A methionine in the C-terminal strand of the target, a DUF493 domain-containing protein from Gammaproteobacteria, lay beneath the CDR3 loop of the starting nanobody (VHH, 124 residues). The site extended from this strand across the preceding loop and onto a helix.

Target sequence: MSNDTLLEFPCEFPIKMMGKDTDEFHATARALVEKHTGPLDDTRIQTAQSRNGRFVSITVTVEAVSQQQLDAIYTDVSAHEAVLMAL

Starting binder: QVQLVESGGGSVQAGGSLRLSCAASGSLSSFLTKAWFRQAPGKGREGVAVIGLRTYYADAVKGRFTISQDNAKNTLYLQMNSLKPEDTAMYYCAAVKAYISYYYWQEPENYDYWGQGTQVTVSS

The predicted pose of the binder on its target:
Amino acid sequence: MSNDTLLEFPCEFPIKMMGKDTDEFHATARALVEKHTGPLDDTRIQTAQSRNGRFVSITVTVEAVSQQQLDAIYTDVSAHEAVLMAL
Amino acid sequence: QVQLVESGGGSVQAGGSLRLSCAASGSLSSFLTKAWFRQAPGKGREGVAVIGLRTYYADAVKGRFTISQDNAKNTLYLQMNSLKPEDTAMYYCAAVKAYISYYYWQEPENYDYWGQGTQVTVSS
Repeated sequence: MSNDTLLEFPCEFPIKMMGKDTDEFHATARALVEKHTGPLDDTRIQTAQSRNGRFVSITVTVEAVSQQQLDAIYTDVSAHEAVLMAL
Repeated sequence: QVQLVESGGGSVQAGGSLRLSCAASGSLSSFLTKAWFRQAPGKGREGVAVIGLRTYYADAVKGRFTISQDNAKNTLYLQMNSLKPEDTAMYYCAAVKAYISYYYWQEPENYDYWGQGTQVTVSS
């Protein structure tokens, strides 16, 4: 299970990823999620400063269709060198 | 608010075993990543074992140490077998409310909650 046991699918689910503010991280964060959801429009992606400004937070909001889909996304995200943390 | 308290340290001869415990004052399951670190005198804190989406170990302890948790008892454990003098260190419990990527789990700055440590001394 991911970090939420009350989910009913389909649902809007924010996946927050943190990493260095580089073009590569921005592209990677989107790609890791799109591998499991298909193409996402730009309105689903938000960027913010994180951890005293040394990192960027990228939140990708998906229409999650199952717990299996969310678990697969978090597995890929947490295994990638560009990603520091995910929430 | 949440406190982590380690126990179970002590002195043991090489080849022996110890089990460390880390009791959480709040819910241990609210932390998505929990880890053990250790620090020998004059050295930096080094990651030993982590439990999150997956479980990882430092190369120096693979096959000898086992991290586990008991959510009913709100406690994180480190079973240490086949102890060596180089395992002598202060051992710390650490936690954070996010999944840390496995590339960065050994970096102490990525953890927000820390215990005060428990000393492990392994004599030859």

All structures and binding changes were computed predictions, and none was measured in the laboratory. Residues are numbered sequentially along each chain, without an antibody scheme. Each step mutated the best binder so far, called the reference, which was retained unless a replacement is stated.

## Step 1: A98->F + Y103->L

In CDR3, A98 rested on that methionine, target M85, while Y103 lay across target A79, H80 and E81. When both mutations were introduced, predicted affinity fell sharply. No reliable complex was obtained, so new contacts could not be assigned, and this step alone could not separate the two effects.

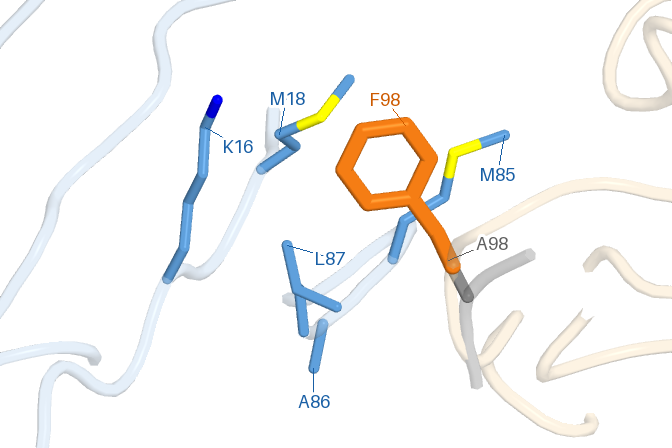
A98->F is shown near target K16, M18, M85, A86 and L87, with the old side chain gray, the new one orange and target residues blue. Here and below, any dashes link polar atoms that lie close in one sampled model; the text counts only contacts that most of the models share.

## Step 2: S101->G + Y102->A + Y104->L

Binder S101 hydrogen-bonded to the backbone of target S78, H80, V83 and L84, and Y102 paired its backbone with target S78. Binder Y104 bonded to the target E81 backbone and covered target V83 and L84. The mutations left the modelled hold on the target far looser, without a dependable binding mode. Removing the serine hydroxyl and both rings may have stripped too much from the surface facing the target loop.

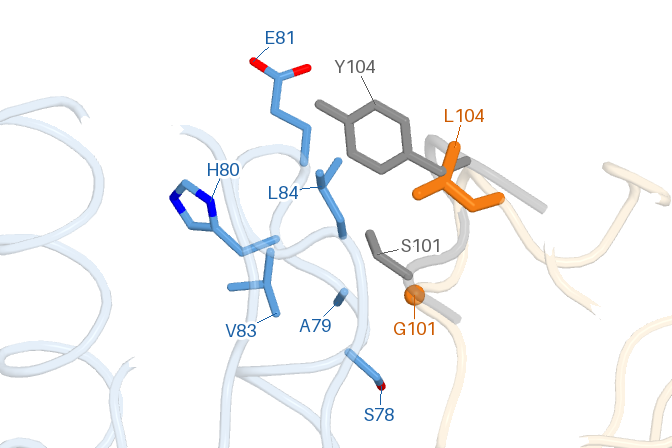
S101->G and Y104->L are shown with target S78, H80, E81, V83 and L84.

## Step 3: K97->A

K97, in CDR3, only grazed target L87. The alanine variant was predicted to bind more tightly and became the reference. A97 made equally marginal contact, so direct interactions did not explain the gain. Removing a long, charged side chain may have helped CDR3 settle into its bound shape.

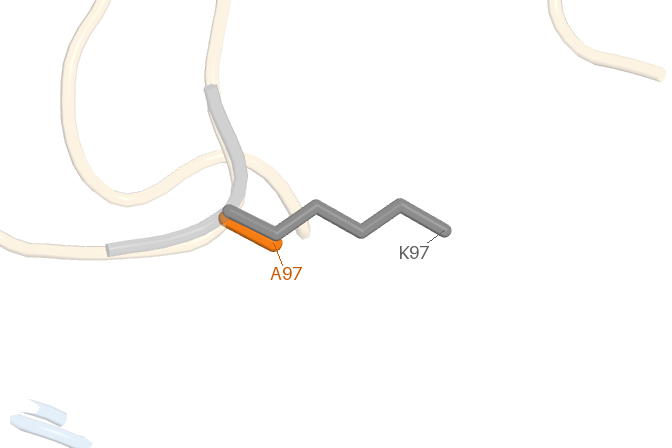
K97->A is shown with no target residue close enough to be drawn.

## Step 4: L53->N + Y102->G

L53, in CDR2, leaned on Y74 and T75 of the target helix, and binder Y102 shared a backbone hydrogen bond with target S78. With these mutations, predicted binding weakened. N53 hydrogen-bonded to target T75 and S78 but left target Y74, while G102 kept the backbone bond. Lost nonpolar contact, added flexibility from glycine, or both may have outweighed the new bonds.

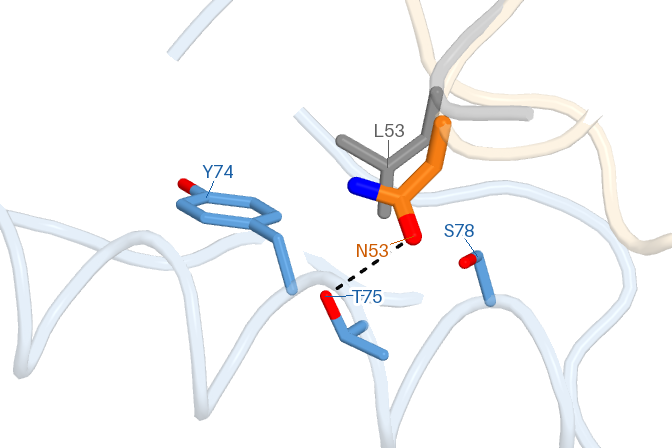
L53->N is shown beside target Y74, T75 and S78.

## Step 5: N110->L

N110, late in CDR3, sat against target M85. Here leucine kept predicted binding about steady, and it was not carried forward. L110 contacted target L84 instead, and binder A98 also lost its contact with target M85, suggesting that packing had been redistributed with little net benefit.

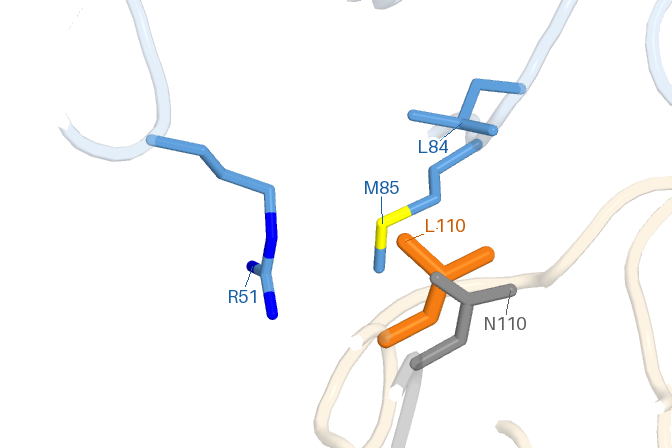
N110->L is shown with target R51, L84 and M85.

## Step 6: Y104->G + N110->Y

Binder Y104 bonded to the target E81 backbone and lay over target V83 and L84, while binder N110 touched target M85. When this pair was put into the binder, computed affinity dropped steeply, and its position on the target became uncertain. Glycine may have left a gap over target L84, although a poor fit of tyrosine at binder position 110 was also possible.

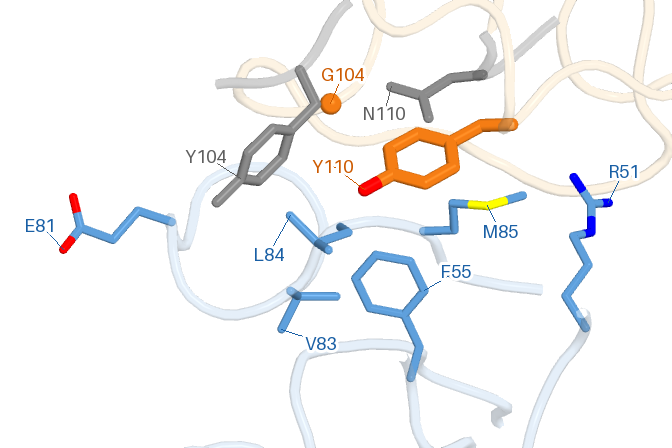
Y104->G and N110->Y are shown among target R51, F55, E81, V83, L84 and M85.

## Step 7: L32->I + Y103->R

L32, in CDR1, scarcely reached target L87, whereas binder Y103 covered target A79, H80 and E81. The mutations left the predicted grip much looser than that of the reference, with no trustworthy arrangement to inspect. A flexible, charged arginine was plausibly a poor substitute for the ring, even near a glutamate, but the CDR1 mutation could have contributed.

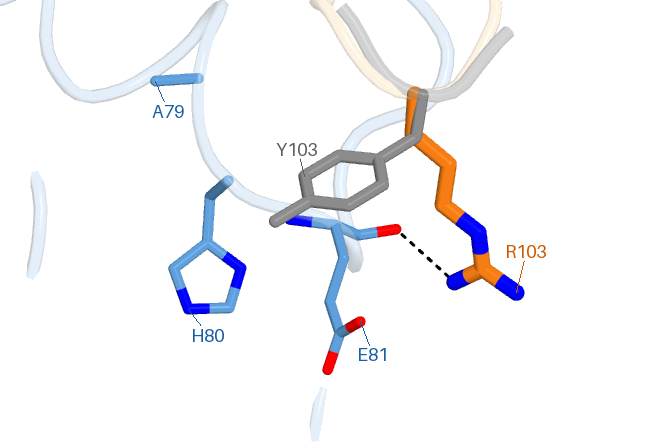
Y103->R is shown against target A79, H80 and E81.

## Step 8: Y103->Q

Y103 was mutated alone, at its contact with target A79, H80 and E81, where the helix gave way to the loop. The variant was predicted to bind far more loosely and could not be placed reliably. This isolated the importance of Y103, probably as a broad, flat packing surface. Its loss could also have accounted for the leucine and arginine results in steps 1 and 7.

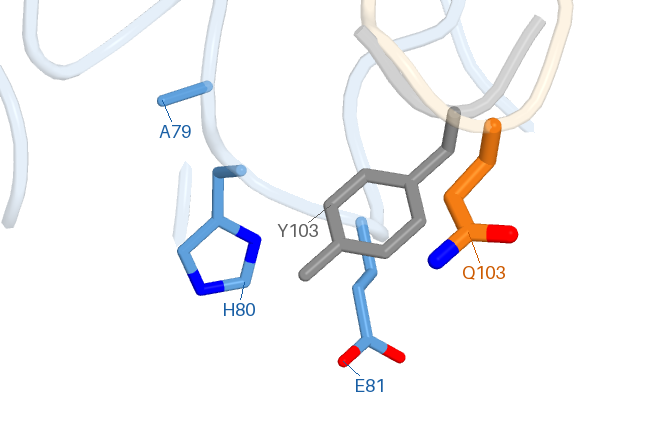
Y103->Q is shown against target A79, H80 and E81.

## Step 9: V96->L + A98->F

In CDR3, V96 had no consistent target contact, and A98 rested on target M85. With both enlarged, predicted binding improved, and the variant became the reference.

L96 reached target M85, and F98 spread across target M18, M85, A86 and L87. Binder D112 gained a salt bridge to target R51, while binder L53, S101 and N110 lost interactions with target T75, H80 and M85, respectively. Fuller burial of the hydrophobic strand surface probably helped, though neither mutation was isolated. The result further implicated Y103->L in step 1.

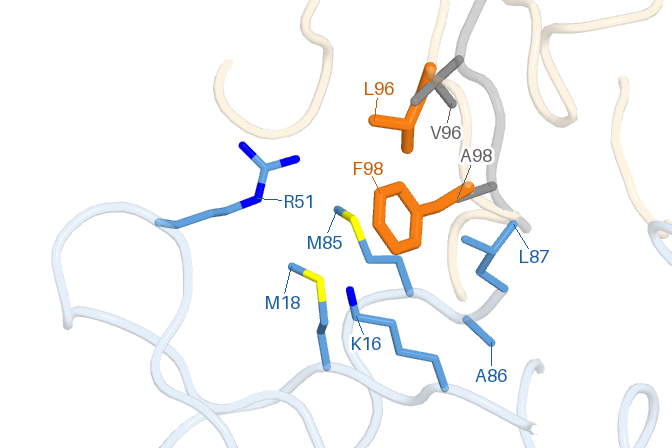
V96->L and A98->F are shown with target K16, M18, R51, M85, A86 and L87.

## Step 10: Y99->W

Y99, in CDR3, contacted target Y74, hydrogen-bonded to the target M1 backbone and paired its own backbone with target A86. Here tryptophan lowered predicted binding. W99 kept the backbone pairing and touched target M1, Y74 and A86, but lacked the bond to target M1. The larger ring may have fitted this particular reference less well, although the contacts offered no firm explanation.

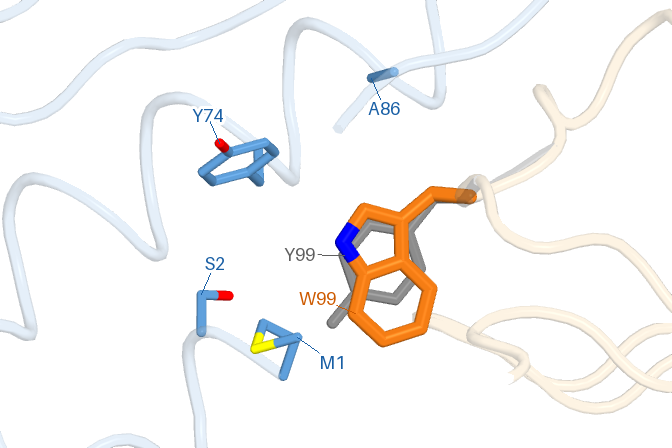
Y99->W is shown near target M1, S2, Y74 and A86.

## Step 11: L96->I + A97->N + F98->G

Binder L96 touched target M85, A97 skimmed target L87, and F98 covered target M18 and M85 through L87. When these mutations were introduced, modelled affinity fell greatly. I96 still met target M85, but N97 and G98 hardly reached the strand. Binder I100 lost its packing against target M85, and binder S101 lost its packing against target L84 and its bond to target S78. Removing the phenyl ring probably uncovered the hydrophobic patch and loosened CDR3, though the other mutations may have shared responsibility.

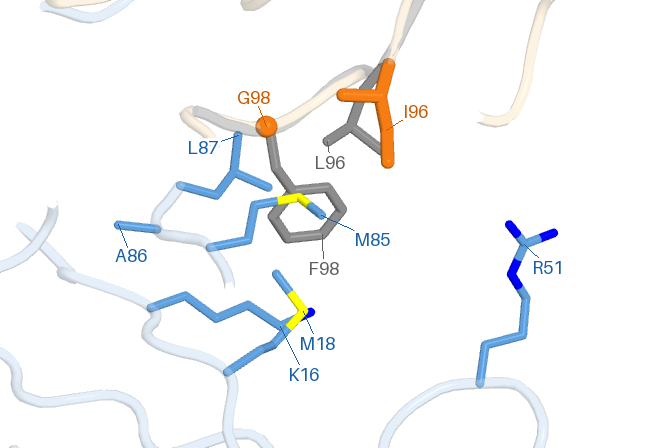
L96->I and F98->G are shown with target K16, M18, R51, M85, A86 and L87.

## Step 12: Y99->W + Y104->H

Binder Y99 engaged target M1, Y74 and A86, and binder Y104 engaged target E81, V83 and L84. The pair left the predicted hold roughly as it was and was not retained. W99 contacted target Y74 and kept the backbone bond to target A86, while H104 rested only on target L84. Binder S101 traded a hydrogen bond to target S78 for one to target L84. Because Y99->W alone had been unfavorable, histidine appeared to compensate, for reasons the contacts left unclear.

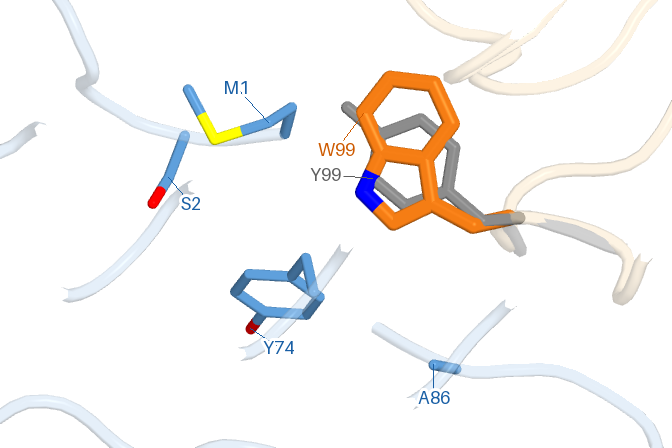
Y99->W is shown with target M1, S2, Y74 and A86.

## Step 13: G52->Y + Y99->H

G52, in CDR2, made no lasting target contact, while binder Y99 bonded to target M1 and A86 and touched target Y74. The variant was predicted to bind much more weakly. H99 nevertheless preserved those interactions, and Y52 merely brushed target S78, so the contacts did not account for the loss. A bulky replacement for glycine may have strained CDR2.

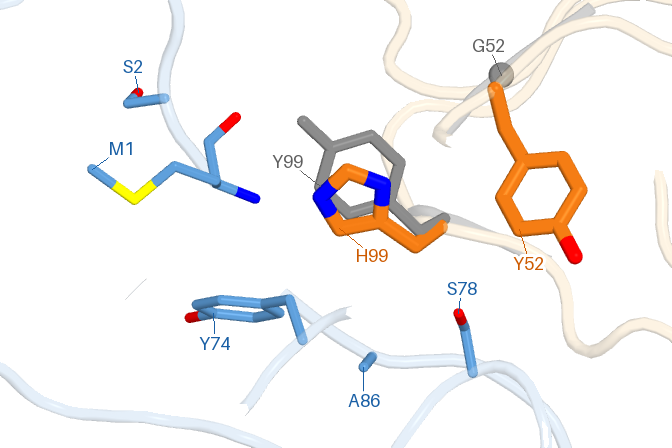
G52->Y and Y99->H are shown near target M1, Y74, S78 and A86.

## Step 14: L53->D

Binder L53 lay against target M1 and Y74. With aspartate, computed binding weakened markedly. D53 exchanged that packing for a hydrogen bond to target S78, and binder S101 lost its bond to the same residue's backbone. As in step 4, a new polar bond accompanied a poorer outcome, and partly burying a charge may have added to the cost.

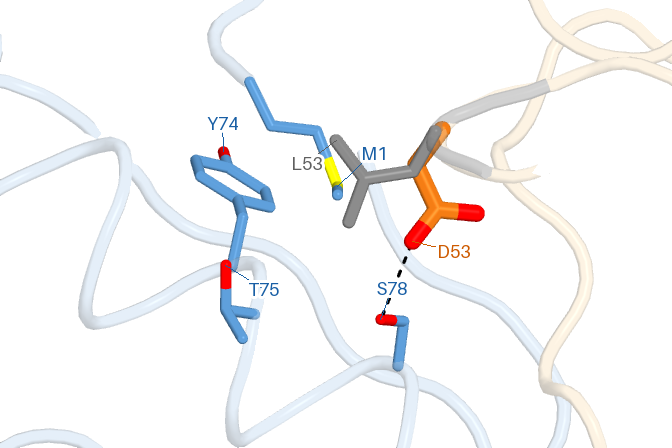
L53->D is shown beside target M1, Y74, T75 and S78.

## Step 15: Y104->H + N110->L

Binder Y104 bonded to the target E81 backbone and covered target V83 and L84, whereas binder N110 now only skirted target R51, L84 and M85. Here the mutations raised predicted binding, and both entered the reference.

H104 kept the bond to target E81 and the contact with target L84, and L110 settled against target F55, L84 and M85. Binder I100 lost its packing against target M85, and binder S101 went from bonding with target S78 to resting on it. Leucine probably suited this nonpolar patch better than asparagine. Its neutral result in step 5 suggested that any benefit depended on H104 or the step 9 mutations.

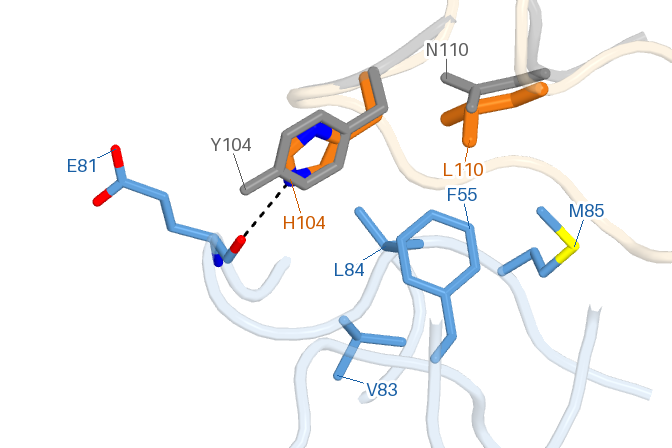
Y104->H and N110->L are shown among target F55, E81, V83, L84 and M85.

## Step 16: Y99->W

In the updated reference, Y99 lay against target M1 and S2 and bonded to the backbones of target M1 and A86. When tryptophan was introduced, predicted affinity was largely unchanged, and tyrosine was kept. W99 touched target M1, Y74 and A86, preserving the backbone pairing but not the bond to target M1. Binder S101 gained a bond to target L84. The contrast with step 10 suggested that the cost of tryptophan depended on the rest of CDR3.

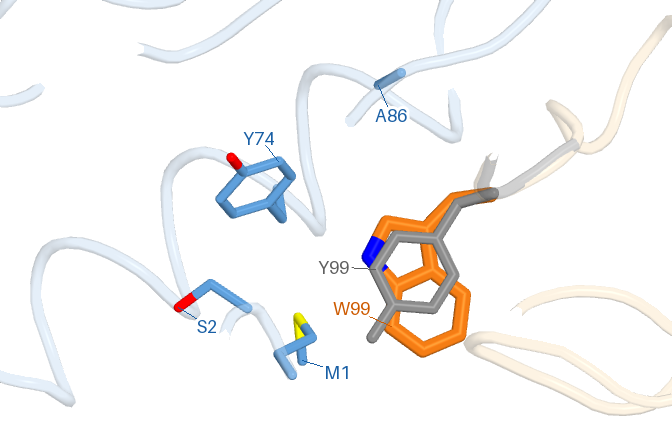
Y99->W is shown alongside target M1, S2, Y74 and A86.

## Step 17: R54->N

Binder R54, in CDR2, hydrogen-bonded to target T75. The mutation left the modelled hold about as it was and was not carried forward. The shorter N54 had no persistent target contact, implying that the bond contributed little in this reference, as is common for polar contacts that compete with water.

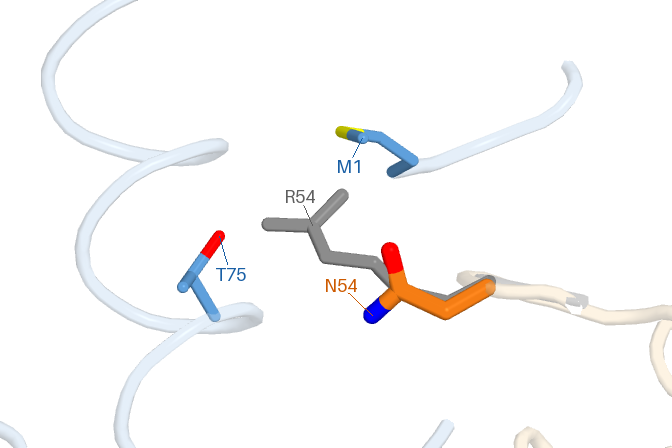
Binder R54->N is shown near target M1 and T75.

## Step 18: F98->M + Y99->R

Binder F98 covered target K16, M18 and M85 through L87, and binder Y99 engaged target M1, S2 and A86. The variant was predicted to bind more loosely. M98 reached the same residues as the ring, and R99 kept the bonds to target M1 and A86. Binder L53 lost contact with target Y74, although binder S101 and L110 gained bonds to target L84 and R51, respectively. Flexible methionine may have filled the patch less snugly, or arginine may have brought an unfavorable charge.

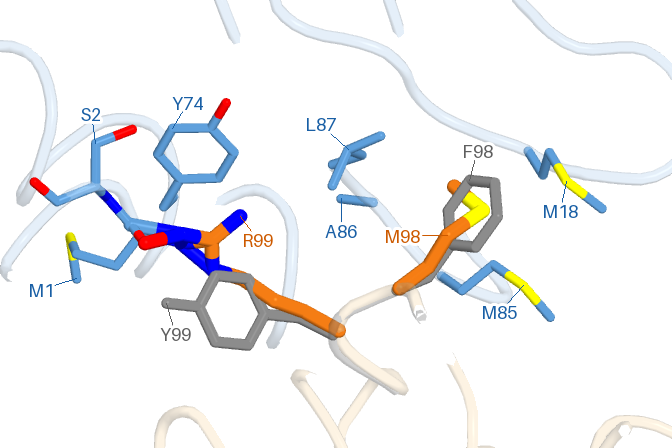
F98->M and Y99->R are shown with target M1, M18, Y74, M85, A86 and L87.

## Step 19: Y56->D + Y99->I + Y102->K

Y56, in CDR2, had no stable target contact. Binder Y99 engaged target M1, S2 and A86, and binder Y102 paired its backbone with target S78. With these mutations, predicted binding improved, and the variant became the reference.

D56 stayed clear of the target. I99 and K102 kept the backbone pairings and added packing against target Y74 and A79, respectively. Binder R54 gained hydrogen bonds to target S78 and the target T75 backbone, while binder L53 and S101 lost packing against target Y74 and S78, respectively. A better fit along the helix was a plausible cause, but no single mutation could be credited.

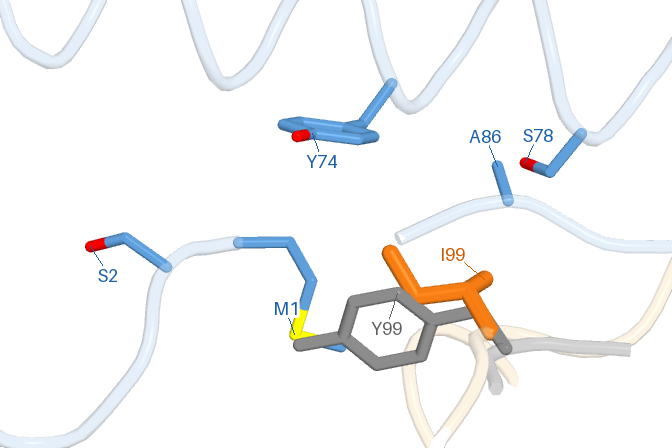
Y99->I is shown near target M1, S2, Y74, S78 and A86.

## Final design

The step 19 variant was the best overall, with a confidently modelled interface and far better predicted binding than the starting nanobody. It carried Y56->D + V96->L + K97->A + A98->F + Y99->I + Y102->K + Y104->H + N110->L.

Final binder: QVQLVESGGGSVQAGGSLRLSCAASGSLSSFLTKAWFRQAPGKGREGVAVIGLRTDYADAVKGRFTISQDNAKNTLYLQMNSLKPEDTAMYYCAALAFIISKYHWQEPELYDYWGQGTQVTVSS

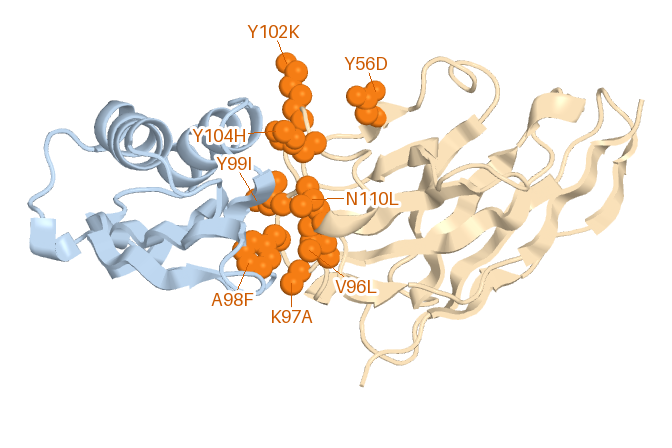
The final complex is shown with the target pale blue, the binder pale orange and the side chains that differ from the start as orange spheres.

## What the predictions favored

The predictions favored hydrophobic coverage around target M85: leucine at binder position 96, phenylalanine at 98 extending to target K16, M18 and L87, and leucine at 110 reaching target F55 and L84. Alanine was preferred to lysine at binder position 97, and binder D112 supplied a salt bridge to target R51.

Along the target loop, the favored binder kept Y103 over target A79, H80 and E81, a serine at 101 bonding to the target backbone, and a polar ring, histidine or tyrosine, at 104. Binder positions 99 and 102 paired with target A86 and S78 through their backbones and accepted different side chains depending on context, ending as isoleucine and lysine.

Replacing binder Y103 with glutamine or binder L53 with aspartate was clearly disfavored. Evidence from combined mutations also argued, less firmly, against leucine or arginine at 103, asparagine at 53, a bulky residue at 52, and glycine along the contacting stretch of CDR3.